# A nanobody against a colicin D immunity domain protein, replacement by replacement

## The starting design and how it sat

The target was a colicin D immunity protein domain-containing protein from *Synergistes jonesii*. In bacteria that make colicin D, immunity proteins protect the cell from its own toxin.

Target sequence: MKTTPFGMKIMGLCRDALGGKLTAGGFQAAYDKIMQGDKDPDEWWSDWEDDEYMADLALAVENYEPNKAIRDSDDCGYLDDAGMMEAIEACYAKYQAAMQG

The binder was a nanobody, a single antibody domain that usually reaches its target through three loops, CDR1, CDR2 and CDR3. Its residues are numbered sequentially along the chain shown, not by an antibody scheme.

Starting binder sequence: QVQLVESGGGLVQPGGSLRLSCAASGFTPNVYYMAWFRQAPGKEREGVSWLQVRTNIQTYVDSVKDRFTISRHNANNTVYLQMNMLKPEDTAIYYCAARIFQRYGRESVARTYWGQGTQVTVSS

Predicted structure:
Amino acid sequence: MKTTPFGMKIMGLCRDALGGKLTAGGFQAAYDKIMQGDKDPDEWWSDWEDDEYMADLALAVENYEPNKAIRDSDDCGYLDDAGMMEAIEACYAKYQAAMQG
Amino acid sequence: QVQLVESGGGLVQPGGSLRLSCAASGFTPNVYYMAWFRQAPGKEREGVSWLQVRTNIQTYVDSVKDRFTISRHNANNTVYLQMNMLKPEDTAIYYCAARIFQRYGRESVARTYWGQGTQVTVSS
Repeated sequence: MKTTPFGMKIMGLCRDALGGKLTAGGFQAAYDKIMQGDKDPDEWWSDWEDDEYMADLALAVENYEPNKAIRDSDDCGYLDDAGMMEAIEACYAKYQAAMQG
Repeated sequence: QVQLVESGGGLVQPGGSLRLSCAASGFTPNVYYMAWFRQAPGKEREGVSWLQVRTNIQTYVDSVKDRFTISRHNANNTVYLQMNMLKPEDTAIYYCAARIFQRYGRESVARTYWGQGTQVTVSS
């Protein structure tokens, strides 16, 4: 795995969320802000092509929905706060494992 | 099967404008990101712009800021690239790309689809 500056920022957000510094909603908002940066589209796109755990986290962010009525619709795949935190934990664990190998 | 088809390319004089379109044919699963890339003769493909569909966040490479605008038509998964104040260095084949989500049991896979490209030529 090649971690770009973009990927390192995202792993930092994961650490903050797991450490209690960010709520699930705060994580999503911070993630979106990083996505809006003056970054080379190739750099961002490359992290997704080469890194399965970033793709799973990105999909979790896209499917996170704090409103229960919306989550209970038949368009499911929506994550509540706990589901988002589980996805963050899973992503960070995979990242740590990749750094050890 | 998802296919991306670009259109709107052509020959234009410096200072001119073109609007590229990228249409998904058939059904598209959840499309999360759409992007434009370009490849000039003798150069590697480079990113131009991308759009995060959920938030409508738009990002551009510095060389096209304030000249190019990415946008999306909500009803049909068509993305556009409005190119204004075109320069000879914008001459390239422009490619549309999309990143979608596919679920396989408990795992999910992000997939990237590419169009075949549309030629933009800005004659000096």

The structures and the binding outcomes below are all computed, not measured, and any of them may be mistaken.

The modelled site was mostly helical. Three target tryptophans, W44, W45 and W48, gave it a broad aromatic surface, with the acidic residues D32, E49 and E62 around it. A loop carrying C76, G77 and Y78 lay at one side.

From CDR1, binder Y32 rested against target L59 and E62 and hydrogen-bonded to N63, while Y33 met M35, W44, W48 and E62. From CDR2, W50 covered K39, P41 and W44, and R54 formed salt bridges with D32 and E62. From CDR3, R99 lay against W45 and W48, and F101 met L59. In the framework, the backbone of G47 hydrogen-bonded to D42.

In each trial, replacements were made in the best design so far, called the template.

## Trial 1: T112I

T112, late in CDR3, rested against target W45. The replacement exchanged its small polar side chain for a larger, greasy one.

Model output for T112I: unaltered binding to the target, so the template stayed as it was. I112 left W45 and only grazed E49, and hydrogen bonds from Y32 to N63 and from Y33 to E62 disappeared. These losses would suggest a penalty, so the contacts do not explain the level result.

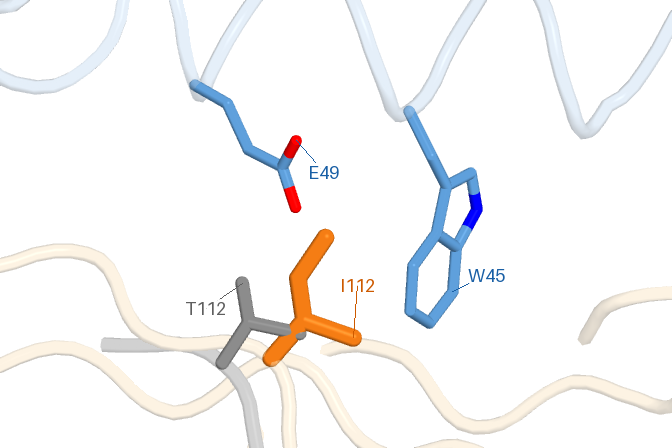
T112I near target residues W45 and E49, with the old side chain in gray, the new one in orange and the target in blue. In every panel, a dashed line is a polar contact in that particular model; a bond that most other predictions lack is treated as absent in the text.

## Trial 2: W50L

W50, in CDR2, lay across target K39, P41 and W44. Leucine kept the position hydrophobic but removed the large aromatic ring.

Entry W50L, predicted effect: favorable for binding. L50 joined the template. It touched only W44, so the gain came with fewer contacts at this position, and the contacts do not say why.

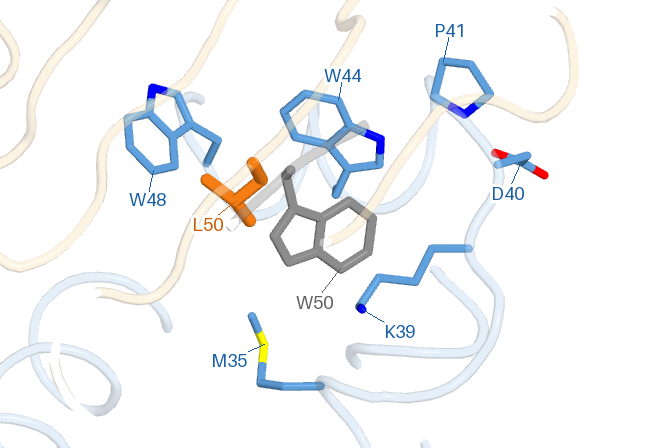
W50L beside target residues K39, P41 and W44.

## Trial 3: I57T

I57, also in CDR2, touched target D32, M35 and Q36. Threonine is smaller and carries a hydroxyl group.

In the I57T variant, the bond with the target was predicted to be stronger than in the template, and T57 was carried forward alongside L50. The new side chain touched only Q36. A polar group may simply suit this polar neighbor better than a greasy one.

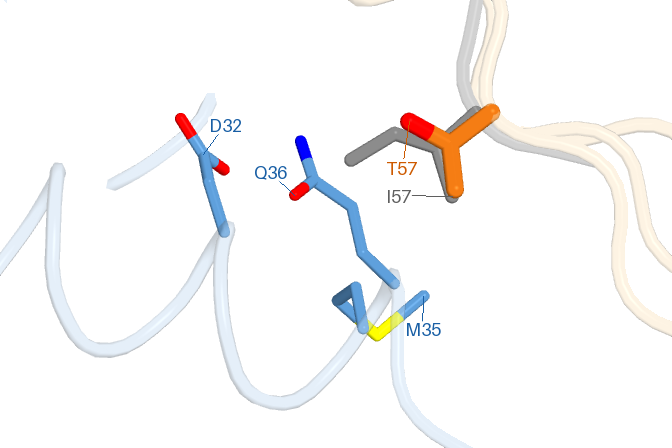
I57T near target residues D32, M35 and Q36.

## Trial 4: Q52W

Q52, in CDR2, hydrogen-bonded to target D32 and E62 and rested on M35. Tryptophan brought a much larger, aromatic side chain.

Model output for Q52W: impaired binding to the target. The template kept Q52. W52 lay against M35 and Q36 without either hydrogen bond, and the whole binder shifted. T55 and T57 gained hydrogen bonds to Q36, but Y32 lost its bond to N63. The loss of glutamine's polar pairing probably cost more than the added surface returned.

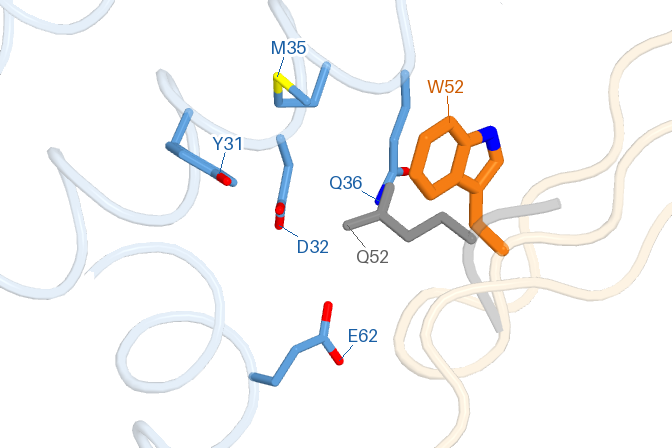
Q52W among target residues D32, M35, Q36 and E62.

## Trial 5: R99K

R99, in CDR3, rested against target W45. Lysine kept the positive charge on a differently shaped side chain.

Entry R99K, predicted effect: unfavorable for binding. The template kept R99. K99 still touched W45, while Y32 lost its hydrogen bond to N63 and Y33 its bond to E62. With charge and tryptophan contact both preserved, the contacts at position 99 do not account for the drop.

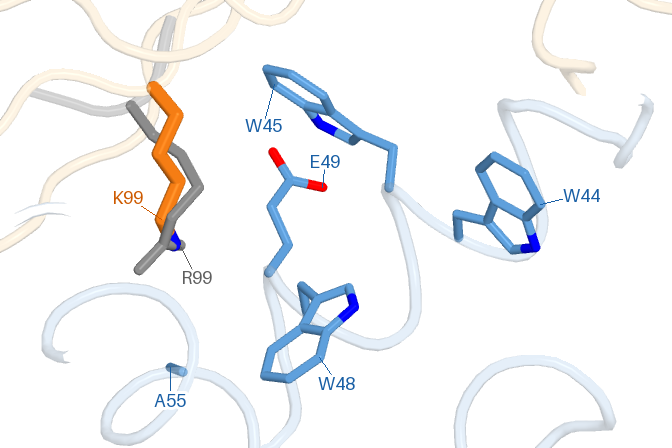
R99K near target residues W45, W48 and E49.

## Trial 6: T59P

T59, at the end of CDR2, used its side chain to hydrogen-bond to K39 and to the backbone of M35 on the target, and it also touched P41. Proline has no hydroxyl group.

In the T59P variant, the bond with the target was predicted to be weaker than in the template, which therefore kept T59. P59 made only faint contact with M35 and K39, and the G47 backbone bond to D42 was lost too. The likely reason is that proline's side chain cannot form threonine's hydrogen bonds.

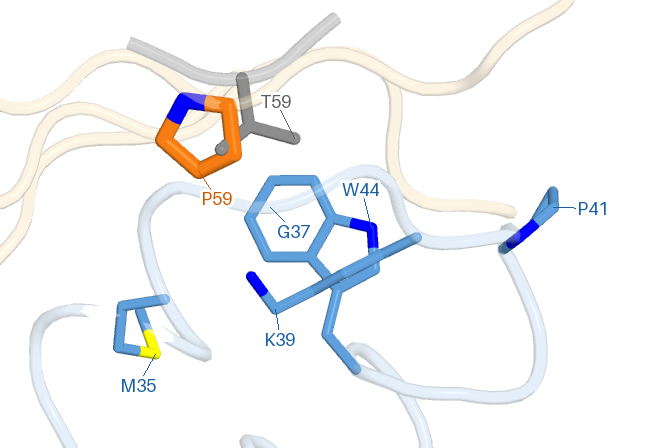
T59P beside target residues M35, K39 and P41.

## Trial 7: L50F

L50, itself a product of Trial 2, touched target W44 and W45. Phenylalanine restored an aromatic ring, smaller than the original tryptophan's.

Model output for L50F: unaltered binding to the target. L50 stayed in the template. F50 kept both tryptophans and added M35 and P41, but Y32 came away from L59 and T59 lost its hydrogen bond to K39. Those gains and losses may have cancelled out.

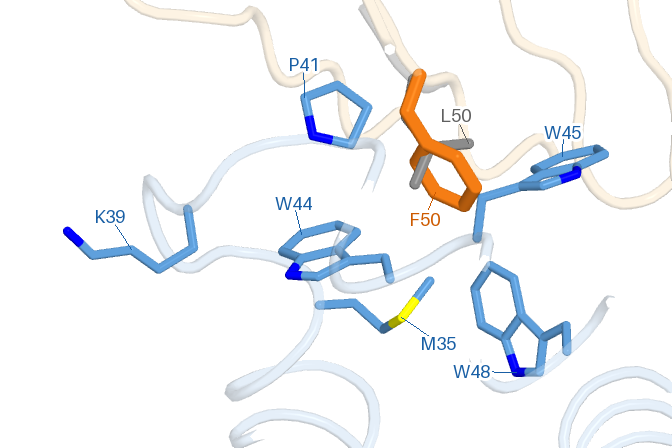
L50F among target residues M35, P41, W44 and W45.

## Trial 8: Y33V

Y33, in CDR1, touched target W44 and E62 and hydrogen-bonded to Y31 and E62. Valine has neither the ring nor the hydroxyl group.

Entry Y33V, predicted effect: strongly unfavorable for binding. The template kept Y33. V33 reached only W48, the binder shifted, and bonds from Y32 to N63, G47 to D42 and T59 to K39 were lost. Valine probably could not replace tyrosine's combination of aromatic surface and hydrogen bonding.

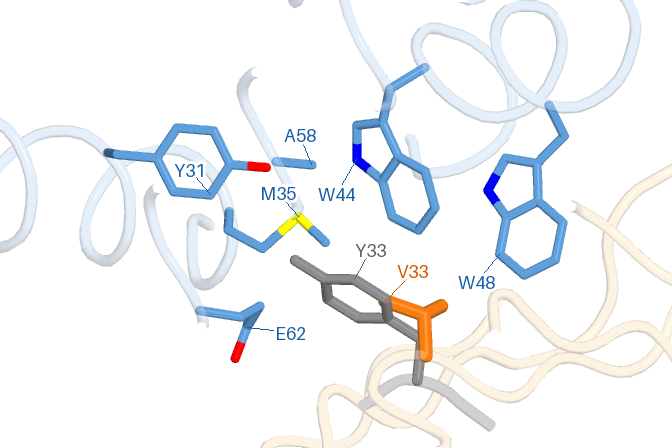
Y33V near target residues Y31, W44, W48 and E62.

## Trial 9: T55S

T55, in CDR2, made only slight contact with target D32. Serine kept the hydroxyl group and dropped one methyl group.

In the T55S variant, the bond with the target was predicted to be far weaker than in the template, so T55 remained. S55 touched D32 just as lightly as before. T59 lost its hydrogen bond and its packing against K39, but this hardly explains so large a drop from so small a replacement.

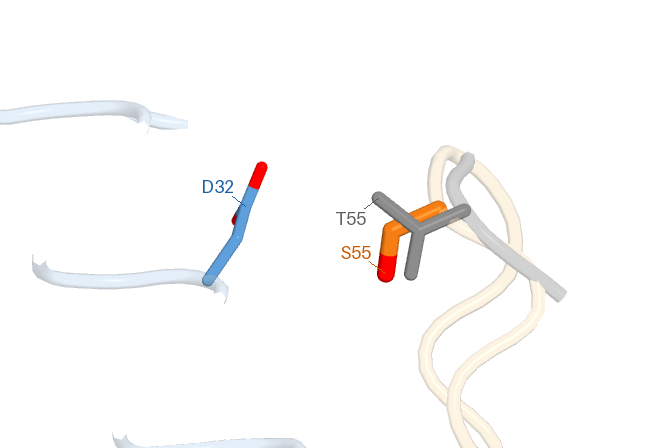
T55S near target residue D32.

## Trial 10: Y32K + Y33D + T59D

Three positions changed together. Y32 touched target L59 and E62 and bonded to N63. Y33 met W44, E62 and Y31. T59 bonded to K39 and the backbone of M35.

Model output for Y32K + Y33D + T59D: severely impaired binding to the target. The template was unchanged. The model could not place the variant reliably, so its new contacts cannot be read. An aspartate at position 33 would probably be repelled by nearby E62, but the three effects cannot be separated.

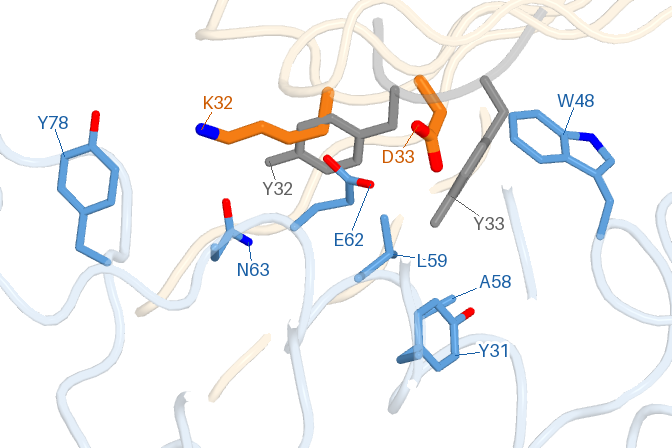
Y32K and Y33D near target residues L59, E62 and N63.

## Trial 11: L50E

L50 again touched target W44 and W45. Glutamate put a negative charge there, within possible reach of K39.

Entry L50E, predicted effect: unfavorable for binding. The template kept L50. E50 did form a salt bridge with K39, along with hydrogen bonds to W44 and W48. Yet the binder shifted, Y32 lost N63, Y33 left W44 and A35 left W45. A charged group may sit poorly among tryptophans, even with a lysine to pair with.

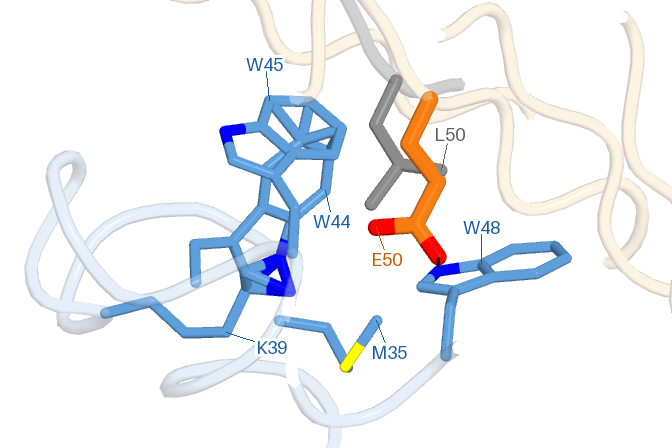
L50E among target residues K39, W44, W45 and W48.

## Trial 12: Y32L + Q52M + T57M

Y32 touched target L59 and E62 and bonded to N63, Q52 bonded to D32 and E62, and T57 rested on Q36. All three became greasy residues that cannot hydrogen-bond through their side chains.

In the Y32L + Q52M + T57M variant, the bond with the target was predicted to be far weaker than in the template, which kept all three originals. L32 held on to E62 alone, M52 to M35 and M57 to Q36. The lost hydrogen bonds probably mattered, though no one replacement can be blamed.

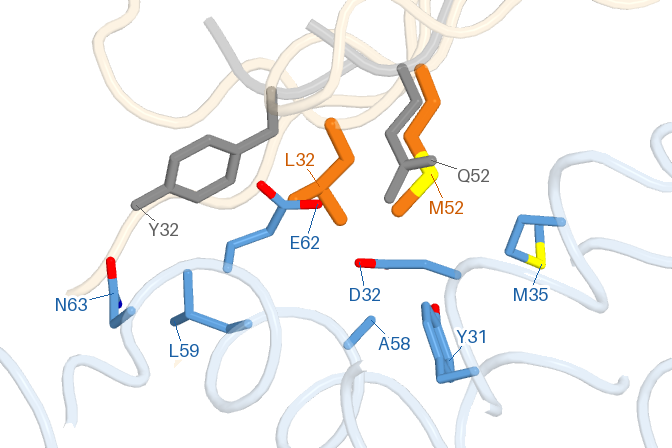
Y32L and Q52M near target residues D32, M35, L59, E62 and N63.

## Trial 13: Q58T + R99K + F101L

Q58, in CDR2, had no steady target contact. In CDR3, R99 rested on target W45 and F101 on L59. R99K returned here with two companions.

Model output for Q58T + R99K + F101L: improved binding to the target. All three joined L50 and T57 in the template. K99 now touched W45 and W48 and formed a salt bridge with E49. L101 met L59 and N63, and T58 lightly met W44. Y33 exchanged its bonds to Y31 and E62 for one to W44. The new K99–E49 charge pair may have helped, but the trial cannot divide the credit.

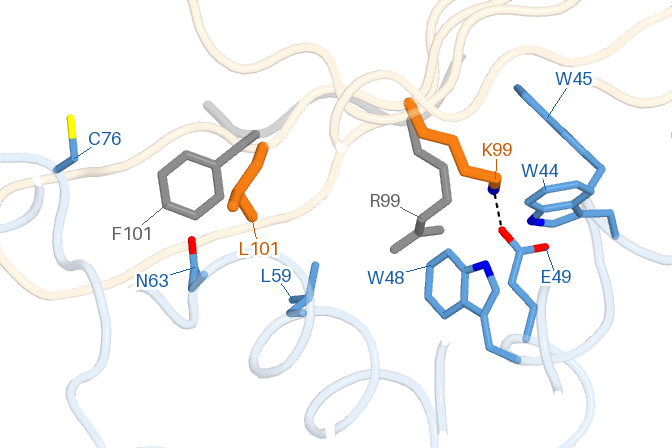
R99K and F101L near target residues W45, W48, E49, L59 and N63.

## Trial 14: Q52W

This replacement was tried again on the new template, where Q52 hydrogen-bonded to target Q36 and E62 and touched W44.

Entry Q52W, predicted effect: unfavorable for binding. Q52 stayed. W52 touched M35 and Q36 but formed no hydrogen bond, while Y32 lost L59, R103 lost C76 and S108 lost its bond to N63. As before, the missing polar pairing is the likeliest cause.

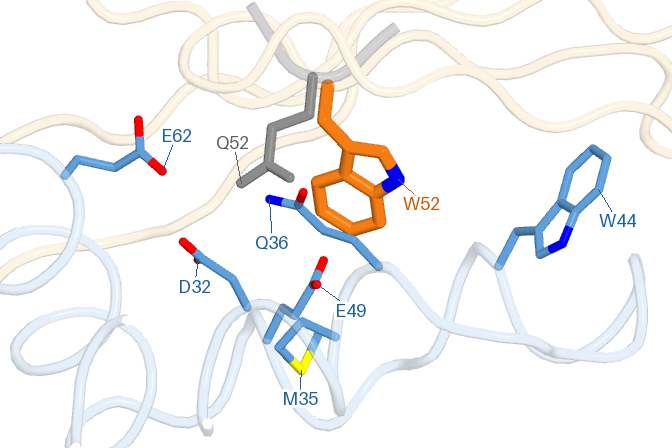
Q52W on the newer template, near target residues M35, Q36, W44 and E62.

## Trial 15: R54Q + T59K + R103Q

R54, in CDR2, formed salt bridges with target D32 and E62. T59 bonded to the backbone of K39 and touched P41 and W44. R103, in CDR3, bonded to N63 and the backbone of C76 and lay against C76, G77 and Y78.

In the R54Q + T59K + R103Q variant, the bond with the target was predicted to be far weaker than in the template, which was retained. The model gave no dependable placement. Neutral glutamine cannot form R54's salt bridges, a probable part of the loss, but the shares remain unknown.

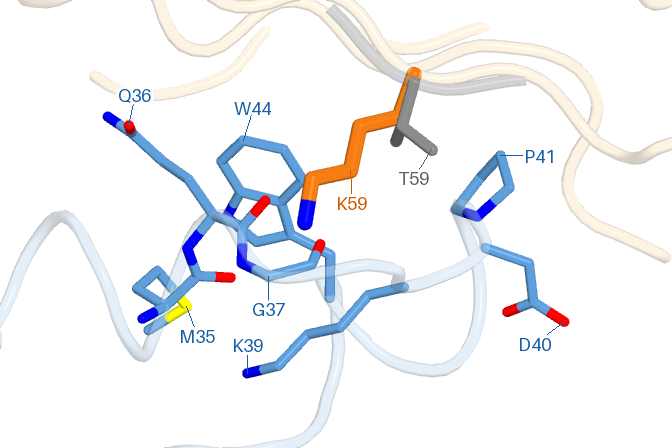
T59K laid onto the earlier design's pose, near target residues K39, P41 and W44.

## Trial 16: S108A

S108, in CDR3, hydrogen-bonded to target N63. Alanine removed the hydroxyl group.

Model output for S108A: unaltered binding to the target. The template kept S108. A108 lost the bond and only brushed L59, which suggests that the bond added little to the prediction.

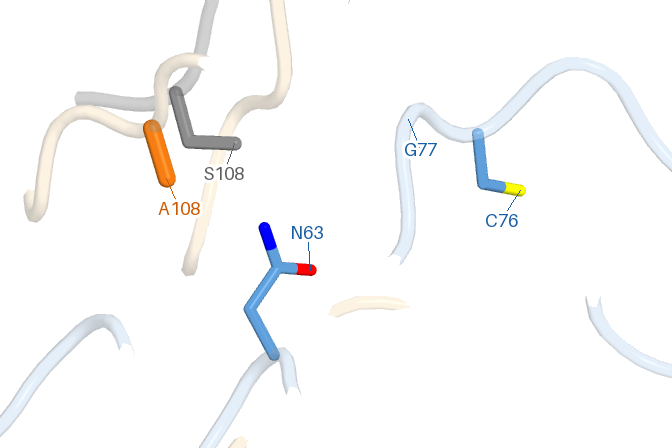
S108A near target residues N63, C76 and G77.

## Trial 17: A110L

A110, in CDR3, touched target L59. Leucine offered more greasy surface.

Entry A110L, predicted effect: strongly unfavorable for binding. A110 stayed. L110 touched both W48 and L59, but Y33 lost its contacts with W44 and W45, and T57 lost its hydrogen bond to Q36. The larger side chain may have disturbed its neighbors' fit.

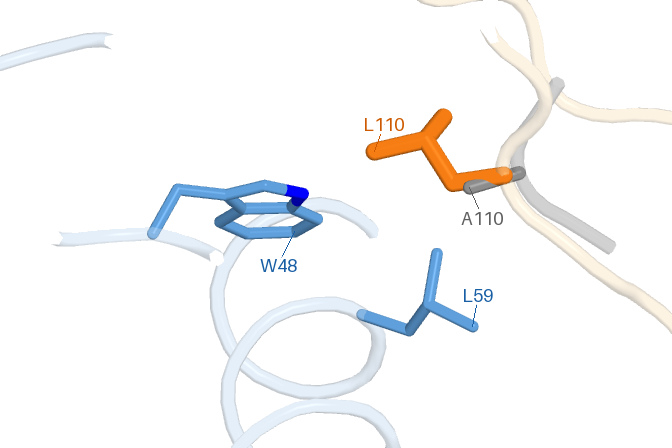
A110L between target residues W48 and L59.

## Trial 18: R103S

R103 still held target N63, the backbone of C76, and the surface of C76, G77 and Y78. Serine is short and uncharged.

In the R103S variant, the bond with the target was predicted to be far weaker than in the template, so R103 remained. S103 made only slight contact with L59, and S108 lost its bond to N63. Serine is probably too short to replace arginine's reach.

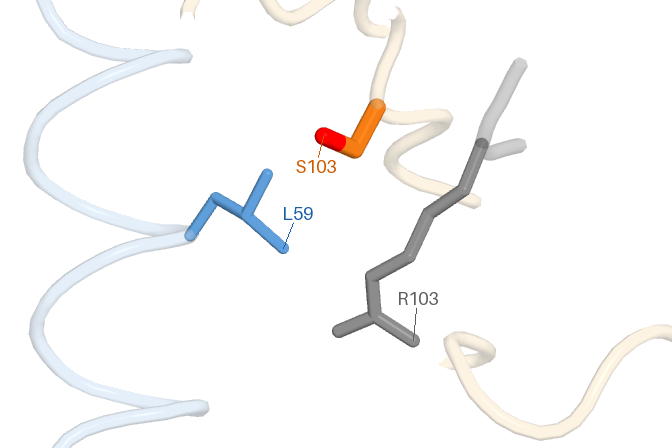
R103S near target residue L59, with the old binder laid onto the new pose.

## The final design

The best design was the template from Trial 13, carrying W50L + I57T + Q58T + R99K + F101L. It was predicted to bind far more strongly than the start, with a confidently modelled interface.

Final binder sequence: QVQLVESGGGLVQPGGSLRLSCAASGFTPNVYYMAWFRQAPGKEREGVSLLQVRTNTTTYVDSVKDRFTISRHNANNTVYLQMNMLKPEDTAIYYCAAKILQRYGRESVARTYWGQGTQVTVSS

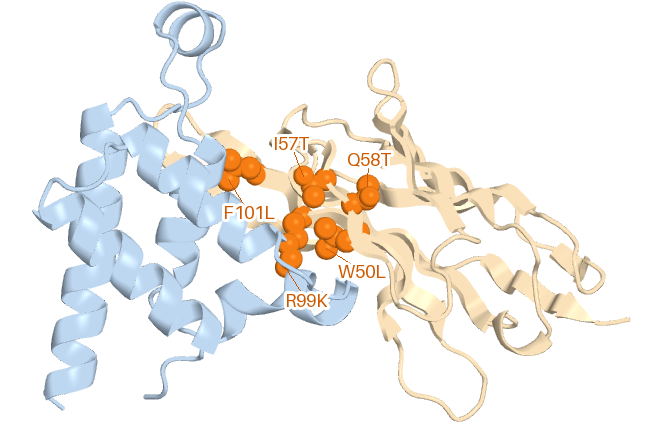
The whole final complex, with the target in pale blue, the binder in pale orange and the side chains that differ from the start as orange spheres.

## What this target wants from a binder

The predictions favor a binder that meets the tryptophan surface with fitted hydrophobic and aromatic groups and surrounds it with polar and positive ones. Y33 is best kept as tyrosine, since valine was predicted to be much worse. At position 50, leucine was favored over tryptophan, phenylalanine did equally well, and glutamate did worse despite its salt bridge.

Around that surface, Q52 should keep its hydrogen bonds, as tryptophan failed there on two templates. Threonine suits position 57 next to Q36, and T59 should remain able to hydrogen-bond. T55 is also best left alone, although the contacts do not show why. R103 needs its long, positive side chain to reach N63 and the C76–Y78 loop. R54, between D32 and E62, looks worth keeping, but it was only tested in a group.

Lysine at position 99 depends on context: it was unfavorable alone, yet part of a favorable trio in which it paired with E49. The shares of Q58T and F101L in that gain are unknown. Position 110 calls for a small residue, while S108 and T112 tolerated the single replacements tried.

What to avoid is bulk or greasiness where a polar side chain already has partners, and negative charge near the tryptophans or E62. Extra contact alone is a poor guide: L110 and E50 both gained contacts and were still predicted to bind less well.